A minibinder against a DUF2017 family protein

The surface covered by this binder was largely helical, with aromatic and aliphatic side chains lying among many acidic ones. It belonged to a DUF2017 family protein from Limisphaerales, possibly a single domain of it, and the binder was a 76-residue miniprotein. All structures and binding effects described here were inferred by computation, not observed.

Target sequence: MKLLEKNDKEVVFWLHPDEHKALLLVLNQYPVLKENYQSLTKSQDPKLAEAAQELLRQSLAEQKAENLRFKQNFMVEGRHLKKSGRGWKMILQAHEIERLLQVLNDVRVGLWYQLDCPENTKPTSWLGEDAEKLEKYWMMEISGALEWNLIELMENFGY

Starting binder sequence: MIKFLRKKVFKNPEKVREELIEQLRKDGGKNAEKIMELLEELFEESKDNKEKRRIVQWVMFSVAVAFIELMREKRK

Predicted structure:
Amino acid sequence: MKLLEKNDKEVVFWLHPDEHKALLLVLNQYPVLKENYQSLTKSQDPKLAEAAQELLRQSLAEQKAENLRFKQNFMVEGRHLKKSGRGWKMILQAHEIERLLQVLNDVRVGLWYQLDCPENTKPTSWLGEDAEKLEKYWMMEISGALEWNLIELMENFGY
Amino acid sequence: MIKFLRKKVFKNPEKVREELIEQLRKDGGKNAEKIMELLEELFEESKDNKEKRRIVQWVMFSVAVAFIELMREKRK
Repeated sequence: MKLLEKNDKEVVFWLHPDEHKALLLVLNQYPVLKENYQSLTKSQDPKLAEAAQELLRQSLAEQKAENLRFKQNFMVEGRHLKKSGRGWKMILQAHEIERLLQVLNDVRVGLWYQLDCPENTKPTSWLGEDAEKLEKYWMMEISGALEWNLIELMENFGY
Repeated sequence: MIKFLRKKVFKNPEKVREELIEQLRKDGGKNAEKIMELLEELFEESKDNKEKRRIVQWVMFSVAVAFIELMREKRK
């Protein structure tokens, strides 16, 4: 992944074909934790006031709705991704980069949760030959690597 | 064989990428964990060199994408 341009309005990245495929694979996983965010919130602290729990639930639902809207718009042909040579240009405003980082992080953490929260375990020690778990593990690694590349490029540019 | 790939990855990363993906496809994905373990070792060995870490990470991207695509192809 390379940074091509930055101006007051937009940042332009270049994606290798494999990076473009990786990005689409990760975005298609979002949202990873679809159905149970309310159950997780309610089970954490039954002593919280019901009003405070409802405000938290509404805030998380609003963030999820914005992330879904961003994902859908991002994947519309010709809006944020344009074929350029053998790869792709990715064109984002600053707030859209932040939104993309949130989506990537939610995919990574969601997959980490589905893998039963591994600490520092390598795949060969606990995955066996479970293809479904192995696919989730590699998708989690892709999500983290995309995040790392974006953060590093933004830091080098003084973001 | 793995030691051979370790020596080549920083000299010609594009060729190493292609060779690893070819091996992955020939074995039907059975070597995926071994390949990823090698790449994670190379990434850790490169912790003091940002350019080497970028090269290794790019190879890891390519292999991971090839693995996921291969597994999805098998699920027709």

Every mutation was made in the binder. Each variant was built on the running best, initially the starting design, and compared with it.

1. Arg17Tyr, in helix 2, was predicted to be damaging. Arginine had formed a salt bridge with target Asp18, which tyrosine only grazed, and binder Glu33 lost its packing against target Leu134. The bulky ring may have fitted poorly here.

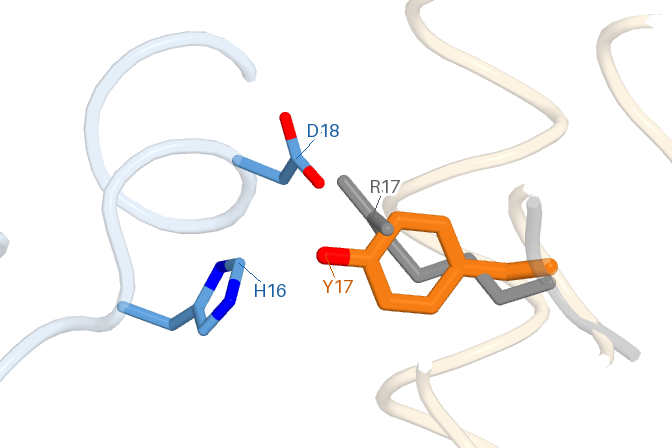
Arg17Tyr beside target His16 and Asp18, with the old side chain gray, the new one orange and target residues blue. Here and below, any dashes link polar atoms that lie close in one sampled model; a bond that most other predictions lack is treated as absent in the text.

2. Arg17Ile was predicted to be tolerated, leaving the running best in place. Isoleucine made no lasting target contact, while binder Trp58 gained a hydrogen bond to target His16. The Asp18 salt bridge therefore seemed dispensable, and its loss alone could not explain the tyrosine result.

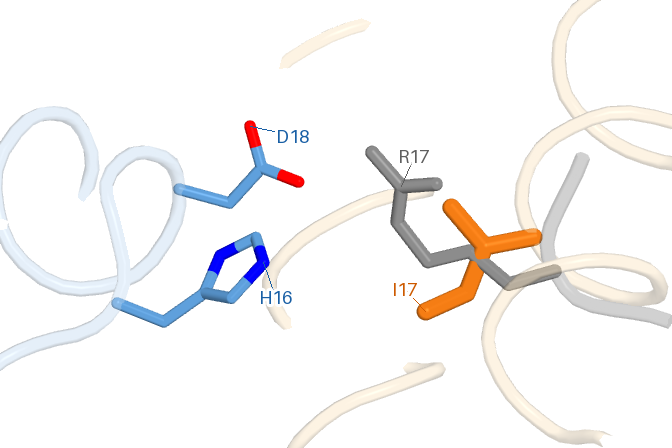
Arg17Ile near target His16 and Asp18.

3. With Glu40Val in helix 3 and Arg75Trp in helix 4, predicted binding was weaker. Valine gave up faint contacts with target Lys122, Pro123 and Tyr137. Tryptophan traded a salt bridge with target Glu135 for packing against Ala131. The lost charge pair was a plausible cause, but the two mutations could not be separated.

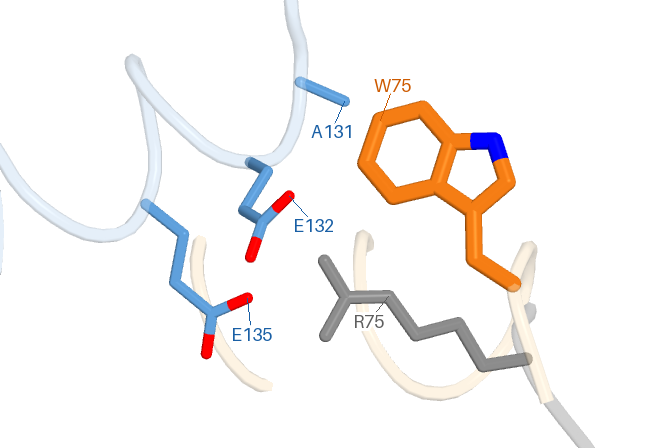
Arg75Trp with target Ala131, Glu132 and Glu135.

4. Arg75Val alone also weakened predicted binding. Short and uncharged, valine neither replaced the salt bridge to target Glu135 nor found another partner, and binder Ile68 came off target Trp138. This suggested that a long, positive side chain suited this acidic spot.

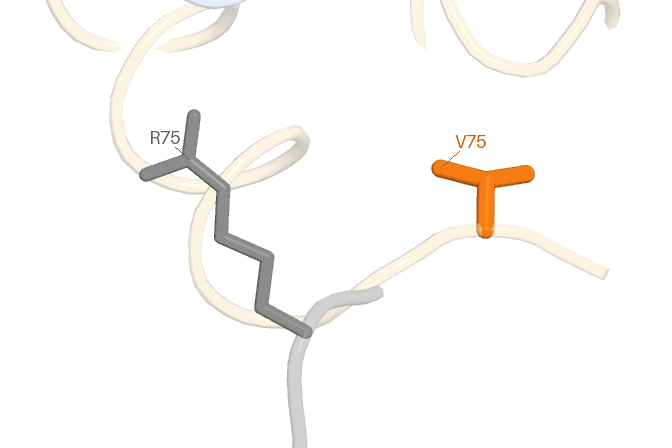
Arg75Val, with the old binder laid onto the new pose and no target residue near enough to draw.

5. Phe67Val and Arg75His, both in helix 4, were together predicted to be damaging. Phenylalanine had packed against target Leu134, Glu135 and Trp138, whereas valine reached only Trp138. Histidine lost the Glu135 salt bridge and just brushed target Ala131. Either change could have contributed, though the result matched the earlier replacements of Arg75.

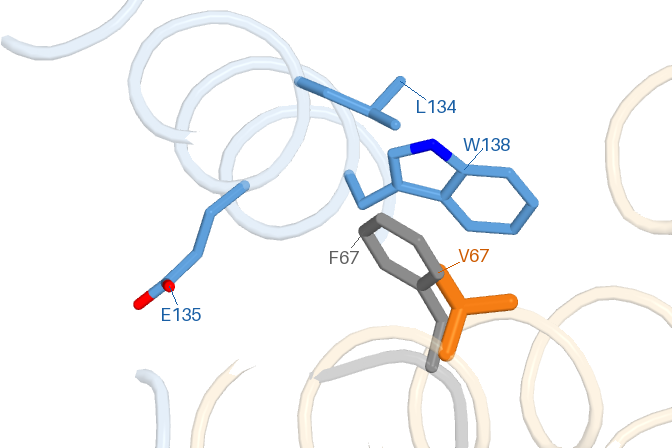
Phe67Val with target Leu134, Glu135 and Trp138.

6. Phe61Leu, in helix 4, was predicted to be advantageous and became part of the running best. The ring had rested on target Ala22, Ile142, Ala145 and Leu146. Leucine kept Ala22 and Leu146 and exchanged the others for Asp18 and Glu19. A smaller, branched hydrophobic side chain may have settled more easily between the target's helices.

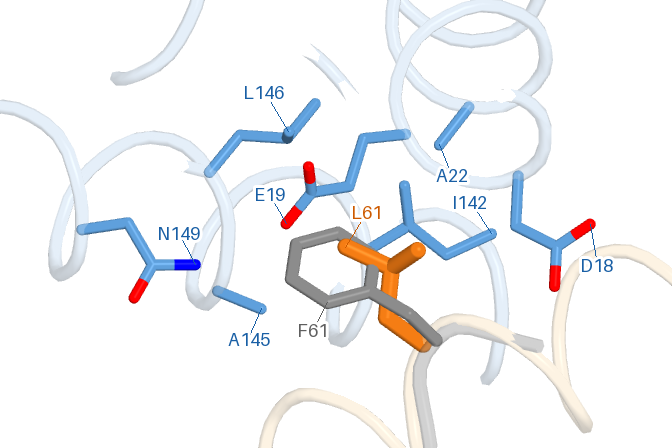
Phe61Leu among target Asp18, Glu19, Ala22, Ile142, Ala145, Leu146 and Asn149.

7. Ser62Asn, at the next position, gave weaker predicted binding. Serine had both packed against target Asp18 and hydrogen-bonded to it. Asparagine kept only the packing, and binder Leu61 lost touch with Asp18. The short hydroxyl probably reached the carboxylate at a geometry that the longer amide could not match.

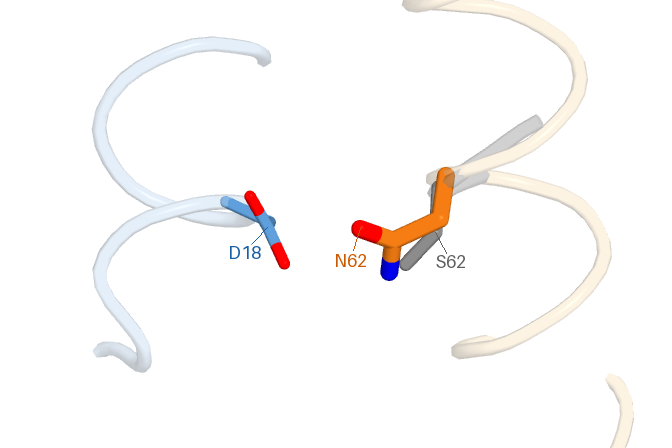
Ser62Asn beside target Asp18.

8. Arg54Glu, in helix 4, made predicted binding much stronger and was carried forward. Arginine had packed against target Trp148 and paired with Glu152, while glutamate lay against target Lys2. Binder Arg53 took over the Glu152 salt bridge, binder Glu14 hydrogen-bonded to target His16, and binder Lys50 packed against target Phe157. Binder Glu40 lost a hydrogen bond to target Tyr137 but escaped the like charge of Glu141. The gain may have come from this wider rearrangement more than from the glutamate's own contact.

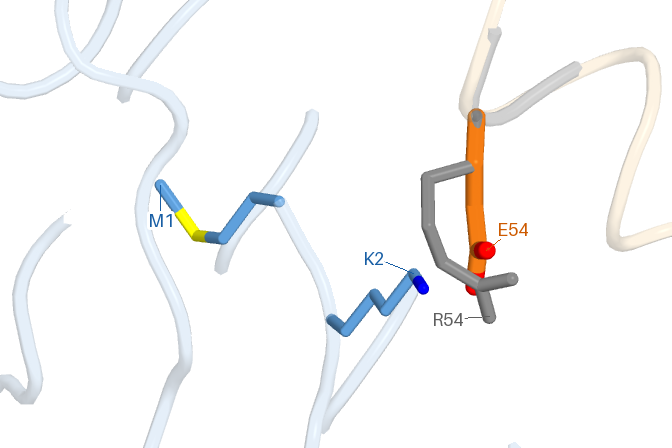
Arg54Glu with target Met1 and Lys2, the old binder laid onto the new pose.

9. Phe67Ala was predicted to be highly damaging. In the running best, the ring touched target Leu134 and Trp138, and alanine retained only Trp138. Binder Gln57 also lost its hydrogen bond to target Asn149, and binder Leu61 left target Ile142. A lone methyl group was perhaps too little to cover this hydrophobic patch.

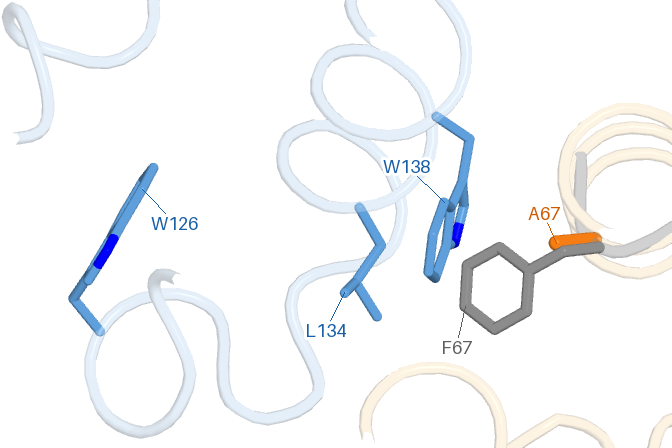
Phe67Ala with target Trp126, Leu134 and Trp138.

10. Ala64Met, in helix 4, left predicted binding about the same and was not kept. Methionine preserved alanine's packing against target Trp138 and Ile142 and extended to Glu141. The site apparently had room for a longer, flexible side chain without rewarding it.

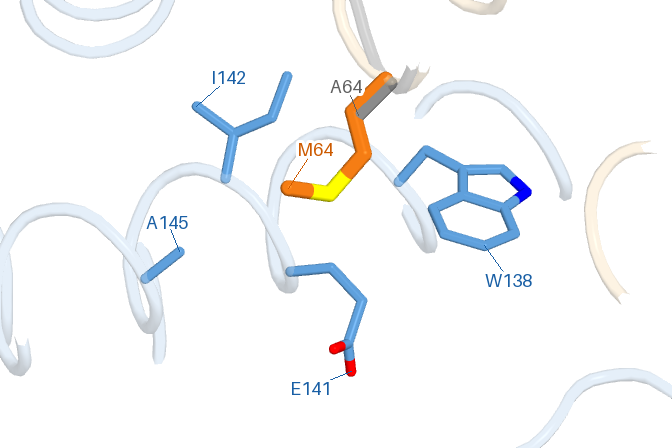
Ala64Met with target Trp138, Glu141, Ile142 and Ala145.

11. After Lys74Ala, near the end of helix 4, predicted binding was much weaker. Neither side chain held a steady contact with the target, so direct contacts did not explain the drop. Elsewhere, binder Lys50, Gln57 and Met71 lost their contacts with target Phe157, Asn149 and Leu134, respectively.

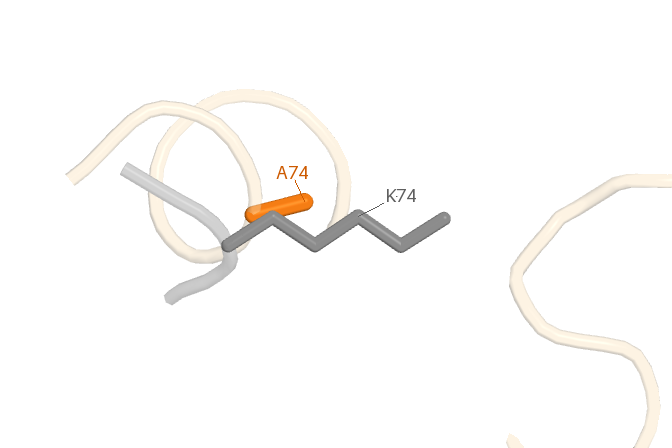
Lys74Ala, with the old binder laid onto the new pose and no target residue close enough to show.

12. Lys30Asp, in helix 3, was predicted to be strongly damaging. This position also had no stable target contact before or after, but the binder shifted, bringing its Glu54 near the like-charged target Glu152. Reversing a positive charge may have been costly against so acidic a target, although no contact at position 30 demonstrated it.

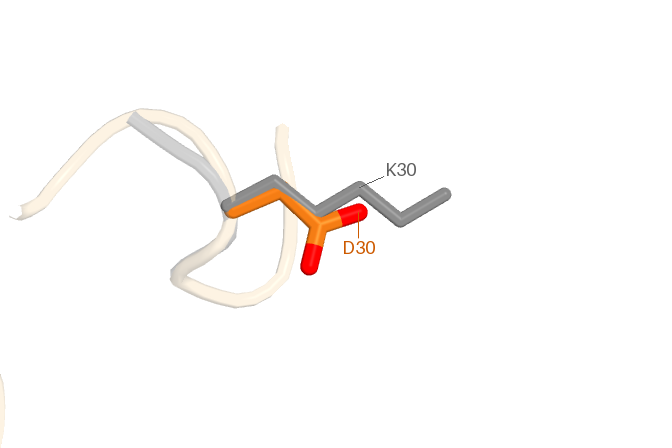
Lys30Asp, with the old binder laid onto the new pose and no target residue within drawing range.

13. Glu33Phe, in helix 3, was predicted to be tolerated but was not adopted. Glutamate had packed against target Pro123 and Thr124 and hydrogen-bonded to the Thr124 backbone. In a shifted pose, phenylalanine lay against target Glu129, Asp130, Ala131 and Leu134. The new packing may have been offset by losses, including the salt bridge from binder Arg53 to target Glu152.

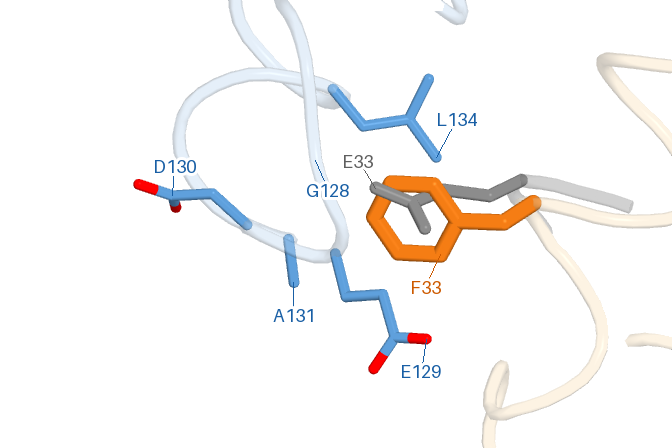
Glu33Phe with target Gly128, Glu129, Asp130, Ala131 and Leu134, the old binder laid onto the new pose.

14. Phe67Val on its own barely altered predicted binding, and the running best stood. Like alanine, valine kept target Trp138 and lost Leu134, so those contacts did not explain their different outcomes; valine's extra bulk may have sufficed. The result also pointed toward Arg75His as the liability in variant 5, although the background had since changed.

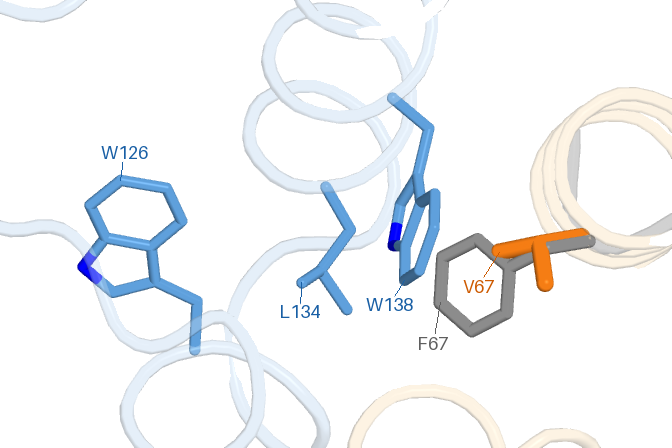
Phe67Val with target Trp126, Leu134 and Trp138.

15. Combining Ser62Leu and Phe67Leu made predicted binding far weaker. Leu62 packed against target Asp18 and Glu19 but could not supply serine's hydrogen bond. Leu67 left target Leu134 and Trp138 for Trp126, and the pose moved, placing binder Arg25 near the like-charged target Lys21. The lost hydrogen bond echoed Ser62Asn, but neither mutation was tested alone.

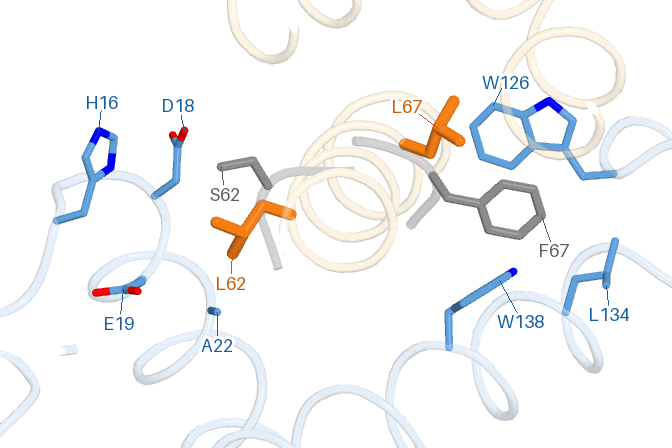
Ser62Leu and Phe67Leu with target His16, Asp18, Glu19, Ala22, Trp126, Leu134 and Trp138.

16. Leu61Gln with Glu69Ile, both in helix 4, was predicted to be very damaging. Glutamine kept target Ile142 and swapped Glu19 for Ala22, setting a polar amide among hydrophobic groups. Isoleucine lost glutamate's salt bridge to target Lys21 and made no steady contact. Both changes were plausibly unfavorable, and their shares remained unknown.

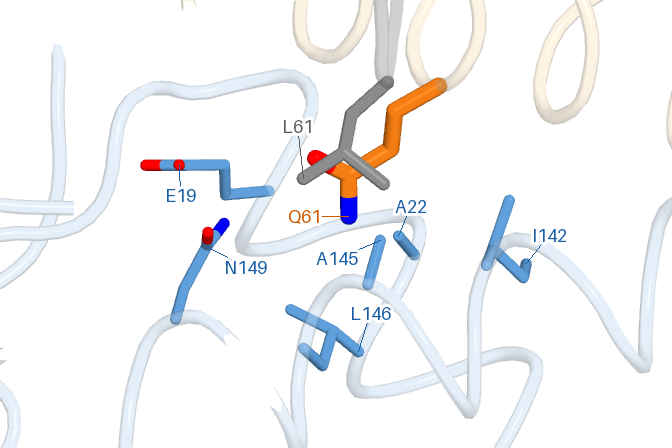
Leu61Gln among target Glu19, Ala22, Ile142, Ala145, Leu146 and Asn149.

17. Glu69Phe sharply weakened predicted binding. The ring packed against target Leu25 in place of the Lys21 salt bridge, and the binder shifted, bringing its Glu40 and Glu54 close to target Glu141 and Glu152. Hydrophobic packing seemed a poor substitute for an acidic side chain here.

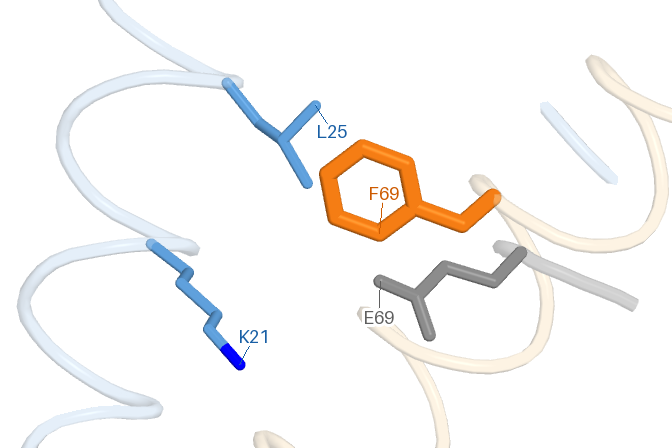
Glu69Phe with target Lys21 and Leu25.

18. With Glu33Phe and Leu61Ile together, predicted binding was stronger, and both were kept. Phe33 again left target Pro123 and Thr124 for Glu129, Asp130, Ala131 and Leu134, while binder Met36 and Glu37 took up the vacated contacts in a shifted pose. Ile61 kept leucine's packing against target Glu19 and Ile142 and added Ala145. Since Glu33Phe alone had been neutral, isoleucine appeared to tip the balance, though it may have needed Phe33 to do so.

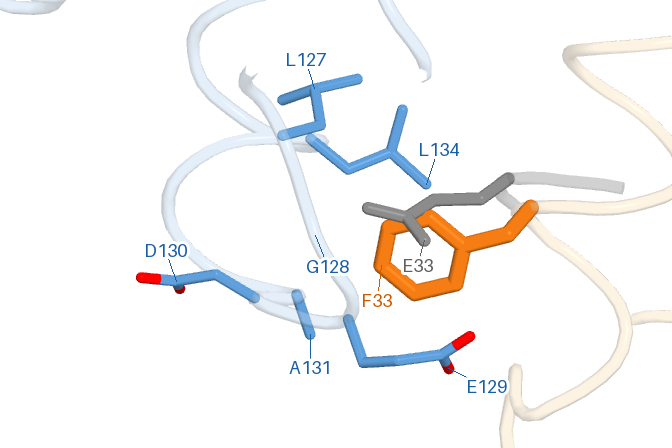
Glu33Phe with target Leu127, Gly128, Glu129, Asp130, Ala131 and Leu134, the old binder laid onto the new pose.

Variant 18 was the overall best, differing from the start by Glu33Phe, Arg54Glu and Phe61Ile. Its predicted binding was far stronger than the starting design's, and its interface was modelled with confidence.

Final binder sequence: MIKFLRKKVFKNPEKVREELIEQLRKDGGKNAFKIMELLEELFEESKDNKEKREIVQWVMISVAVAFIELMREKRK

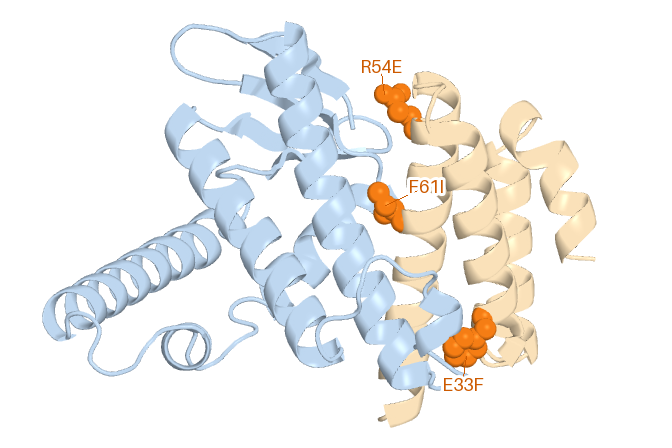
The final complex, with the target pale blue, the binder pale orange and side chains that differ from the start as orange spheres.

For this target, the predictions favored a hydrophobic face built from binder helices 3 and 4. Phe33, Met36, Ala64 and Phe67 covered the patch around target Leu134 and Trp138, while Val65 and Ile68 met target Leu25. Position 61, against target Ile142 and Ala145, did best with a branched aliphatic side chain. Position 67 accepted phenylalanine or valine but not alanine, and extra length at 64 added nothing.

Around that face, the predictions favored binder Ser62 for its hydrogen bond to target Asp18 and Arg75 for its salt bridge to target Glu135. They preferred glutamate to arginine at binder position 54, with Arg53 pairing with target Glu152, even though Glu54 ended up near that same acid. Glu69 also looked worth keeping, although its salt bridge to target Lys21 was not evident in the final model. The changes to avoid were larger side chains at 62, hydrophobic replacements at 69 or 75, tyrosine at 17, and the loss of Lys30 or Lys74, whose tested replacements were predicted to be costly even though neither lysine steadily touched the target.